Side-chain replacements in a nanobody against a bacterial integrase

The starting design is a 117-residue nanobody that sits against helices and an adjoining loop of a bacterial integrase, whose sequence here may represent just one domain.

Target: MSTISKGDLQFTYSWTAIRGDDPRLTGKPDDVLLNRHEGYEVLPFINSFCSRHNFGGAQATKAHALKAERLIRNQLPSNIRSRQHVSEWLVKYWGTYQ

Starting design: QVQLQESGGGLVQAGGSLRLSCKASGITFSYAIMTWYRQAPGKERELVALIFGGSFTNTVDSVKGRFTISRDNVQNTVYLEMNNLKPEDTAVYYCNAFLFSNYRDYWGQGTQVTVSS

A model of the two together, with the target as the first chain:
Amino acid sequence: MSTISKGDLQFTYSWTAIRGDDPRLTGKPDDVLLNRHEGYEVLPFINSFCSRHNFGGAQATKAHALKAERLIRNQLPSNIRSRQHVSEWLVKYWGTYQ
Amino acid sequence: QVQLQESGGGLVQAGGSLRLSCKASGITFSYAIMTWYRQAPGKERELVALIFGGSFTNTVDSVKGRFTISRDNVQNTVYLEMNNLKPEDTAVYYCNAFLFSNYRDYWGQGTQVTVSS
């Protein structure tokens, strides 16, 4: 279940399918690293992150998805690059930023 | 490895208060999403409250204003402070930890809360 759709995104992204169809990758395109500038990676990442939190109410869940997007764009340090580390960073610093 | 141990449940009269504790070991608390769930007899398990980050919390409407989730990162313990308890709050309360490092949920054994009229 998706918390937000492509039309809900607040920033401009690249929308290339190249990494998503690369036969050298198993599962998702680069399931280790997150390309934070690629919409085909960021959108499902945010929705997956939000589905695991079970934040309650649908309205609260959408607002939380948009906050995750803002944190990734505006606050996430450039050296935090793996999907695991991005998720952990978001959890750790959620209360620090708006 | 990861272990969650709930305590603080019991029998209490309506209007009373209880504080549940969930002590976690084997995890880095600041990287976990900690959640209290409850399950009443014959009902599905339902989310009650969650906490992560420094102080981000979310509490379901049915207990808002009466229940407060908090945590102590030094003791690796999450609390659920329950005030103005009602018979409909009677349930087994479960602590859950979710870790993005392995996408796993870890559950405690549950603690029974019984609210008598």

Residues are numbered sequentially along each chain, not by an antibody scheme. The binder's CDR1 rests on target His53, Glu88, Val91 and Lys92. CDR2 covers a hydrophobic patch formed by target Phe55, Val91 and Trp94, while CDR3 gathers around target Arg52 and reaches Gln84. All structures and binding effects described here come from computation, not measurement. Each trial is compared with the reference, the best design up to that point.

Trial 1 introduces p.Gly53Phe/p.Phe56Met/p.Asn58Gly, and predicted binding is reduced. In the reference, binder Gly53 forms a backbone hydrogen bond with target Val91, Phe56 lies against target Phe55, His64 and Trp94, and Asn58 grazes the target loop. The variant cannot be placed reliably. Bulk at position 53 may obstruct the close backbone approach, but the three effects cannot be separated.

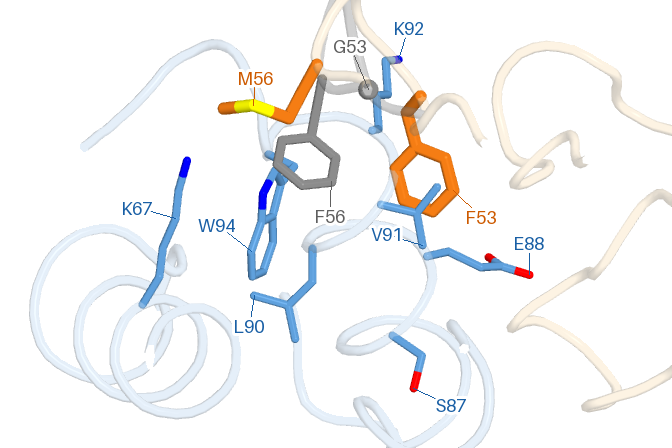
Replacements p.Gly53Phe/p.Phe56Met overlaid on the reference pose near target Val91, Lys92 and Trp94, with old side chains gray, new ones orange and target residues blue. In every panel, a dashed line is a polar contact in that particular model; the text counts only contacts that most of the models share.

With p.Phe98Glu in trial 2, predicted binding is reduced. The binder's CDR3 ring lies against target Arg52, and glutamate yields no dependable pose. Although an acid could pair with arginine, this position seems to prefer a broad, flat surface.

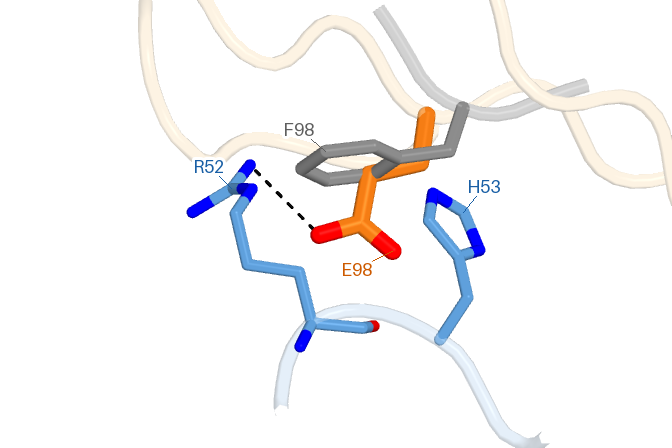
Replacement p.Phe98Glu beside target Arg52 and His53.

Trial 3, p.Tyr31Lys, reduces predicted binding. Binder Tyr31 in CDR1 rests across target Glu88 and Lys92, whereas the variant's placement is uncertain. Lysine gives up the ring and may be repelled by Lys92, whatever attraction Glu88 offers.

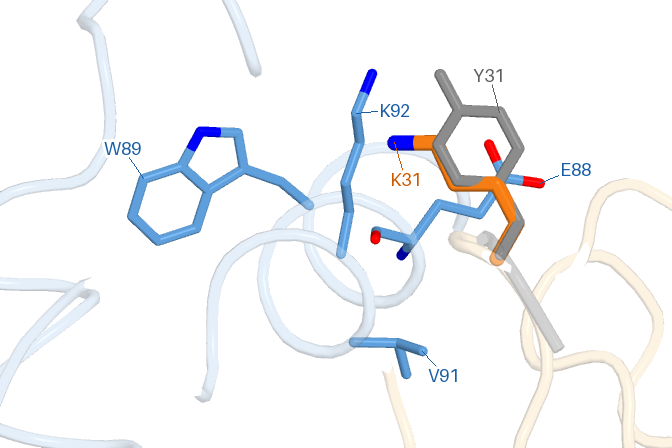
Replacement p.Tyr31Lys overlaid on the reference pose near target Glu88 and Lys92.

In trial 4, p.Asp105Gln leaves predicted binding reduced. Binder Asp105 in CDR3 forms a salt bridge with target Arg52, which a neutral amide cannot reproduce. No clear pose emerges, and the missing charge is a likely cause.

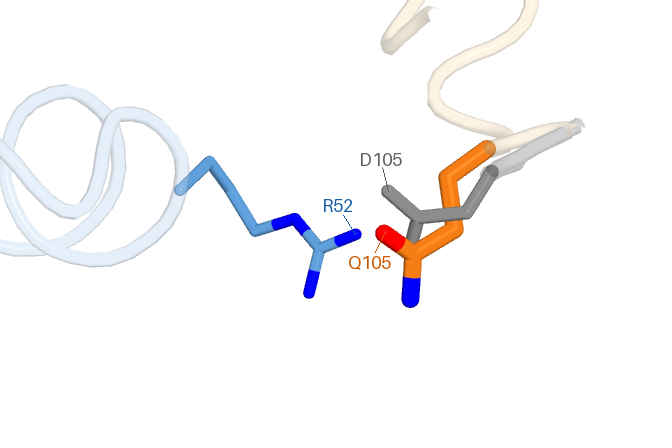
Replacement p.Asp105Gln overlaid on the reference pose beside target Arg52.

Trial 5 tests p.Phe56Leu/p.Phe98Tyr, which reduces predicted binding. The binder loses its ring against target Phe55, His64 and Trp94 and adds a hydroxyl to the ring facing target Arg52. The resulting arrangement is uncertain, and either replacement could be responsible.

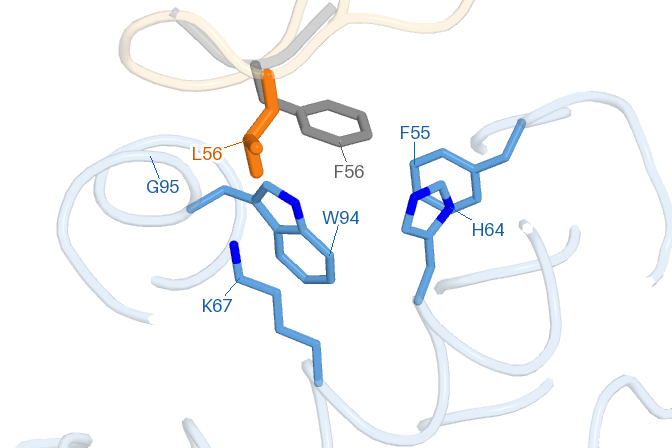
Replacement p.Phe56Leu overlaid on the reference pose near target Phe55, His64 and Trp94.

After p.Phe100Leu in trial 6, predicted binding is reduced. Binder Phe100 in CDR3 nestles among target Phe49, Arg52, His53, Ser87 and Val91. Leucine gives no reliable pose, perhaps because it fills this partly polar site less well without offering a hydrogen bond in return.

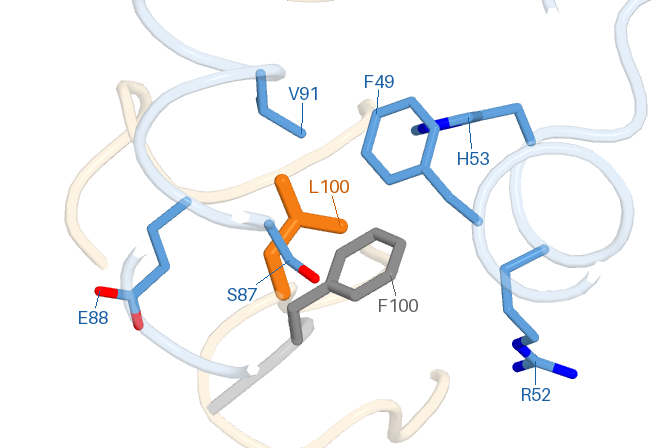
Replacement p.Phe100Leu overlaid on the reference pose among target Phe49, Arg52, His53 and Ser87.

Trial 7 makes p.Phe52Leu/p.Phe100Ala, and predicted binding is reduced. Besides removing the ring at binder position 100, it shrinks the CDR2 side chain that meets target Phe55, Val91 and Trp94. Lost packing at either site could explain why the variant finds no convincing placement.

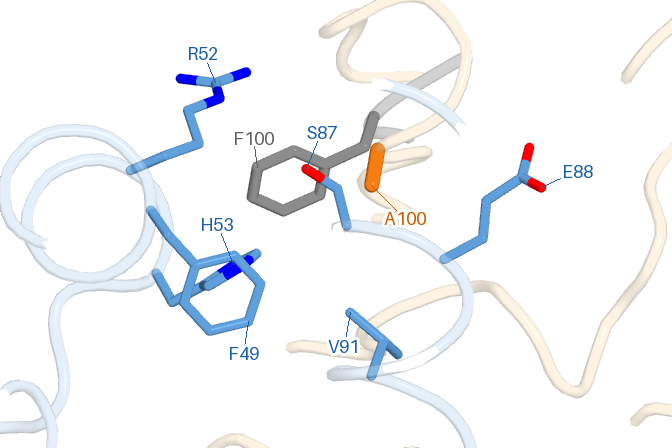
Replacement p.Phe100Ala among target Phe49, His53, Ser87 and Val91.

Trial 8 makes p.Phe56Tyr/p.Phe100Ser/p.Tyr103Glu, and predicted binding is improved. Of its former partners, binder position 56 keeps only target Trp94. Ser100 trades the ring's broad packing for a hydrogen bond to target His53 and contact with Glu88. Where Tyr103 only brushed target Arg52 and Ser87, Glu103 lies along Arg52 and forms a salt bridge, while the bridge from binder Asp105 disappears. Binder Leu47 and Leu50 also gain contacts with the target loop. The new polar pairings plausibly outweigh the lost packing, though no replacement is isolated. All three carry forward into the new reference.

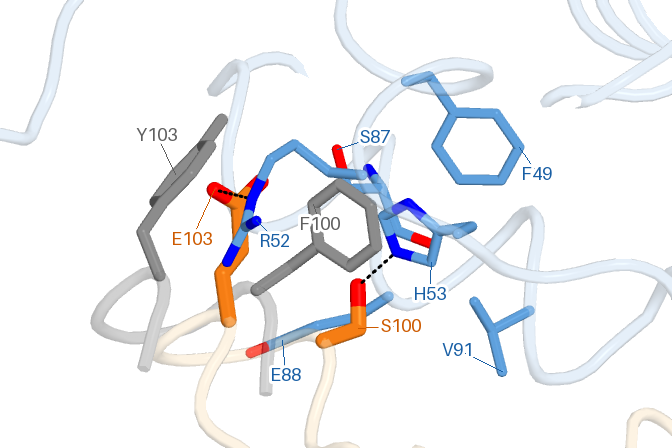
Replacements p.Phe100Ser/p.Tyr103Glu near target Arg52, His53 and Glu88.

With p.Ile33Thr in trial 9, predicted binding is greatly reduced. Binder Ile33 in CDR1 presses against target His53, and the threonine variant has no trustworthy pose. A smaller, more polar side chain probably covers this surface poorly.

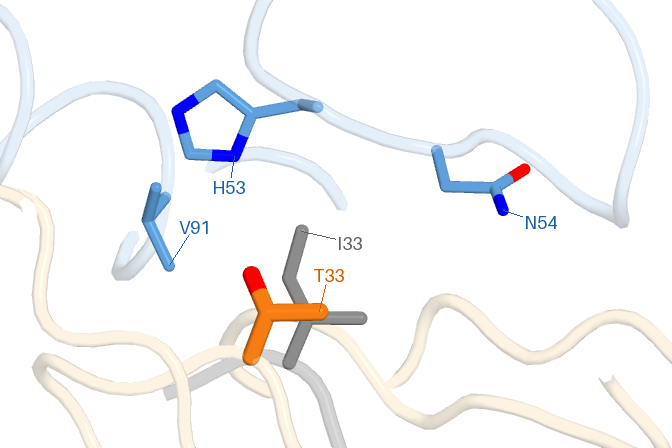
Replacement p.Ile33Thr near target His53, Asn54 and Val91.

Trial 10, p.Ala32Ser/p.Phe52Trp, greatly improves predicted binding. Binder Trp52 retains the contacts with target Phe55, Val91 and Trp94, extends to Phe49, His53 and Asn54, and hydrogen-bonds to the Asn54 backbone. Its indole supplies both a larger surface and a donor that phenylalanine lacks. Binder position 32 only skims target Val91 before and after. Elsewhere, binder Gly54 gains a backbone hydrogen bond with target Lys92, and Ser101 regains contact with target Gln84. The contacts point toward tryptophan, but a contribution from serine cannot be excluded. Both enter the reference.

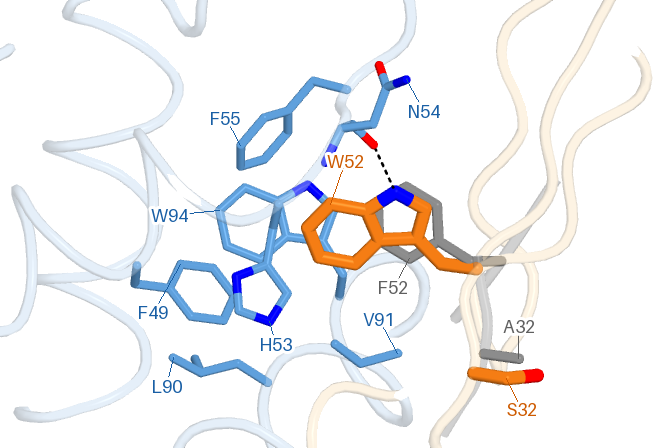
Replacements p.Ala32Ser/p.Phe52Trp with target Phe49, Asn54, Phe55, Val91 and Trp94.

In trial 11, p.Ser30Gln improves predicted binding. Binder Ser30 in CDR1 simply touches target Lys92, while glutamine hydrogen-bonds to it, presumably helped by its longer reach. Binder Tyr56 also picks up packing against target Phe55. Gln30 is kept in the reference.

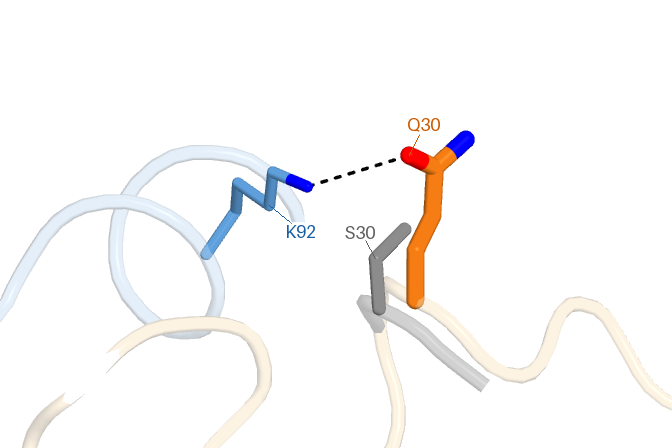
Replacement p.Ser30Gln beside target Lys92.

Trial 12 tests p.Trp52Phe/p.Gly53Tyr, and predicted binding is sharply reduced. Phenylalanine cannot make the indole's hydrogen bond to target Asn54, and tyrosine adds bulk where the binder backbone meets target Val91. Either could account for the lack of a well-defined pose.

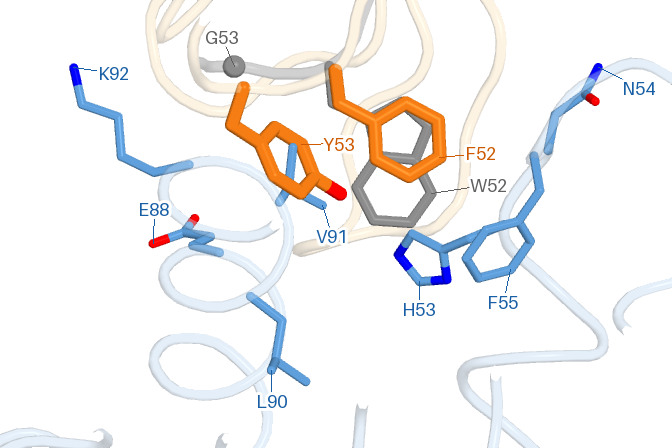
Replacements p.Trp52Phe/p.Gly53Tyr overlaid on the reference pose near target Asn54, Phe55 and Val91.

Under p.Ser32Leu/p.Trp52Val/p.Phe98Glu in trial 13, predicted binding is greatly reduced. The binder loses both the indole on the hydrophobic patch and the ring against target Arg52 and His53, while position 32 grows beside target Val91. Its placement becomes uncertain. Lost aromatic packing is a reasonable explanation, though each replacement's share is unknown.

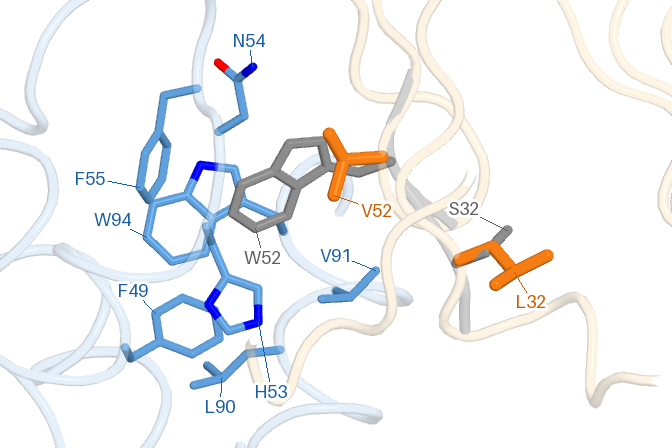
Replacements p.Ser32Leu/p.Trp52Val overlaid on the reference pose near target Phe55, Val91 and Trp94.

Trial 14 introduces p.Phe98Leu/p.Ser101Tyr, which strongly reduces predicted binding. Binder Leu98 hardly reaches target Arg52 and His53, which the ring had covered. Tyr101 keeps serine's contact with target Gln84, adds Arg83 and Ser87, and makes a backbone hydrogen bond to Arg52. Binder Tyr37, Leu47 and Ser100 gain contacts too, while Tyr56 loses its packing on target Phe55. With so many gains, the contacts do not readily explain the size of the drop, although it fits the other trials that remove Phe98.

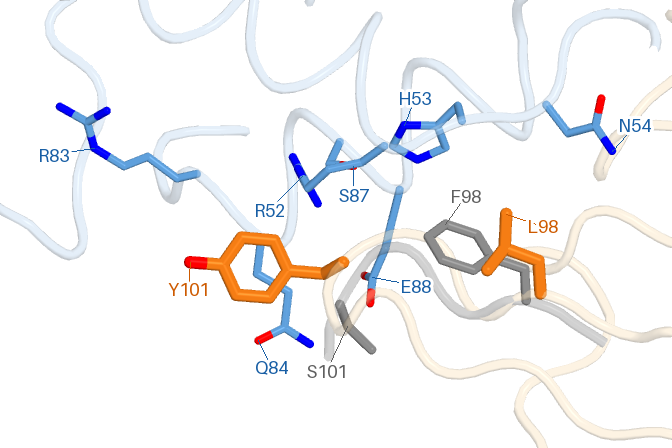
Replacements p.Phe98Leu/p.Ser101Tyr with target Arg52, His53, Arg83, Gln84 and Ser87.

In trial 15, p.Ser32Met/p.Ser101Lys leaves predicted binding much reduced. The two binder serines sit by target Val91 and Gln84, respectively. Longer side chains may crowd these sites, but without a reliable pose the cause stays open.

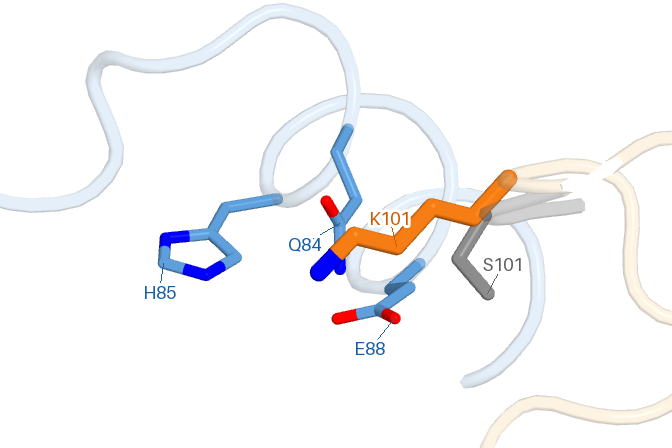
Replacement p.Ser101Lys overlaid on the reference pose near target Gln84, His85 and Glu88.

With p.Leu50Asn in trial 16, predicted binding is essentially unchanged. Binder Leu50 in CDR2 lies across target Asn54, Phe55 and Gly56, whereas asparagine hydrogen-bonds to the side chain and backbone of Asn54. Binder Tyr37, Leu47 and Asn58 gain contacts with this loop, but Tyr56 and Asn58 lose their hydrogen bonds to the target Phe55 backbone. Gains and losses appear to cancel, and the reference keeps Leu50.

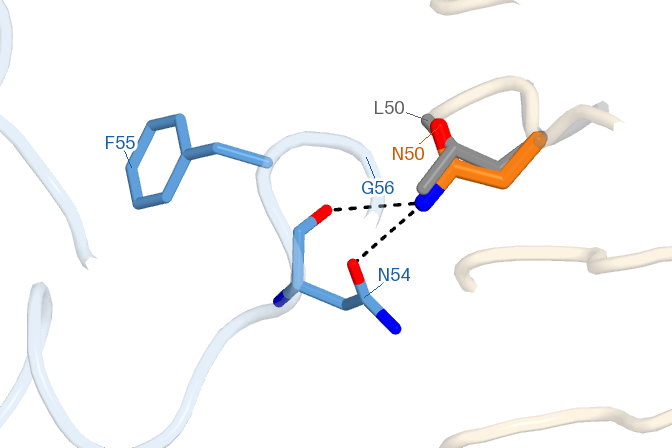
Replacement p.Leu50Asn beside target Asn54, Phe55 and Gly56.

The best design overall comes from trial 11 and carries p.Ser30Gln/p.Ala32Ser/p.Phe52Trp/p.Phe56Tyr/p.Phe100Ser/p.Tyr103Glu. Its predicted binding is greatly improved over the start, and its interface is modelled with confidence.

Final design: QVQLQESGGGLVQAGGSLRLSCKASGITFQYSIMTWYRQAPGKERELVALIWGGSYTNTVDSVKGRFTISRDNVQNTVYLEMNNLKPEDTAVYYCNAFLSSNERDYWGQGTQVTVSS

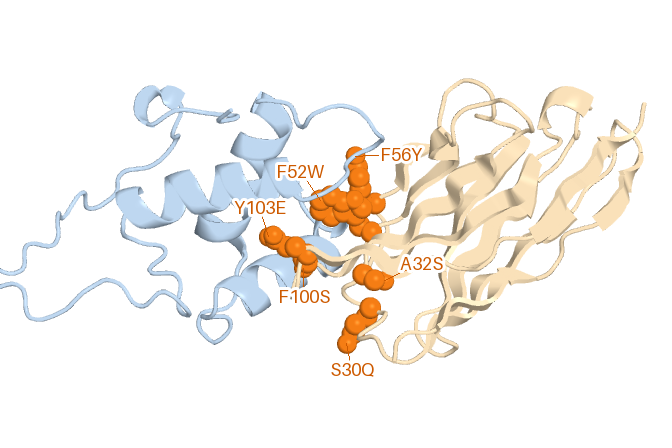
The whole final complex, with the target pale blue, the binder pale orange and side chains that differ from the start as orange spheres.

Against this target, the predictions favor a binder with an aromatic and hydrophobic center. Binder Trp52 spans the patch around target Phe55, Val91 and Trp94 while bonding to the Asn54 backbone. Single replacements support keeping binder Ile33 against target His53, Phe98 against Arg52, and Tyr31 across Glu88 and Lys92. Binder Gly53 and Gly54 bring the backbone close enough to hydrogen-bond with target Val91 and Lys92, while Tyr56 and Asn58 hold the backbone of target Phe55.

Around that center, the predictions favor well-placed polar groups: glutamine at binder position 30 for target Lys92, and an acid for target Arg52, supplied from position 103 or 105 rather than 98. Serine suits position 100, at least alongside Tyr56 and Glu103, and position 50 accepts either leucine or asparagine. The predictions disfavor shrinking the side chains at 33, 52 or 98 and placing lysine at 31. Bulky residues at 32, 53 and 101 also look unfavorable, although that evidence comes only from combined replacements.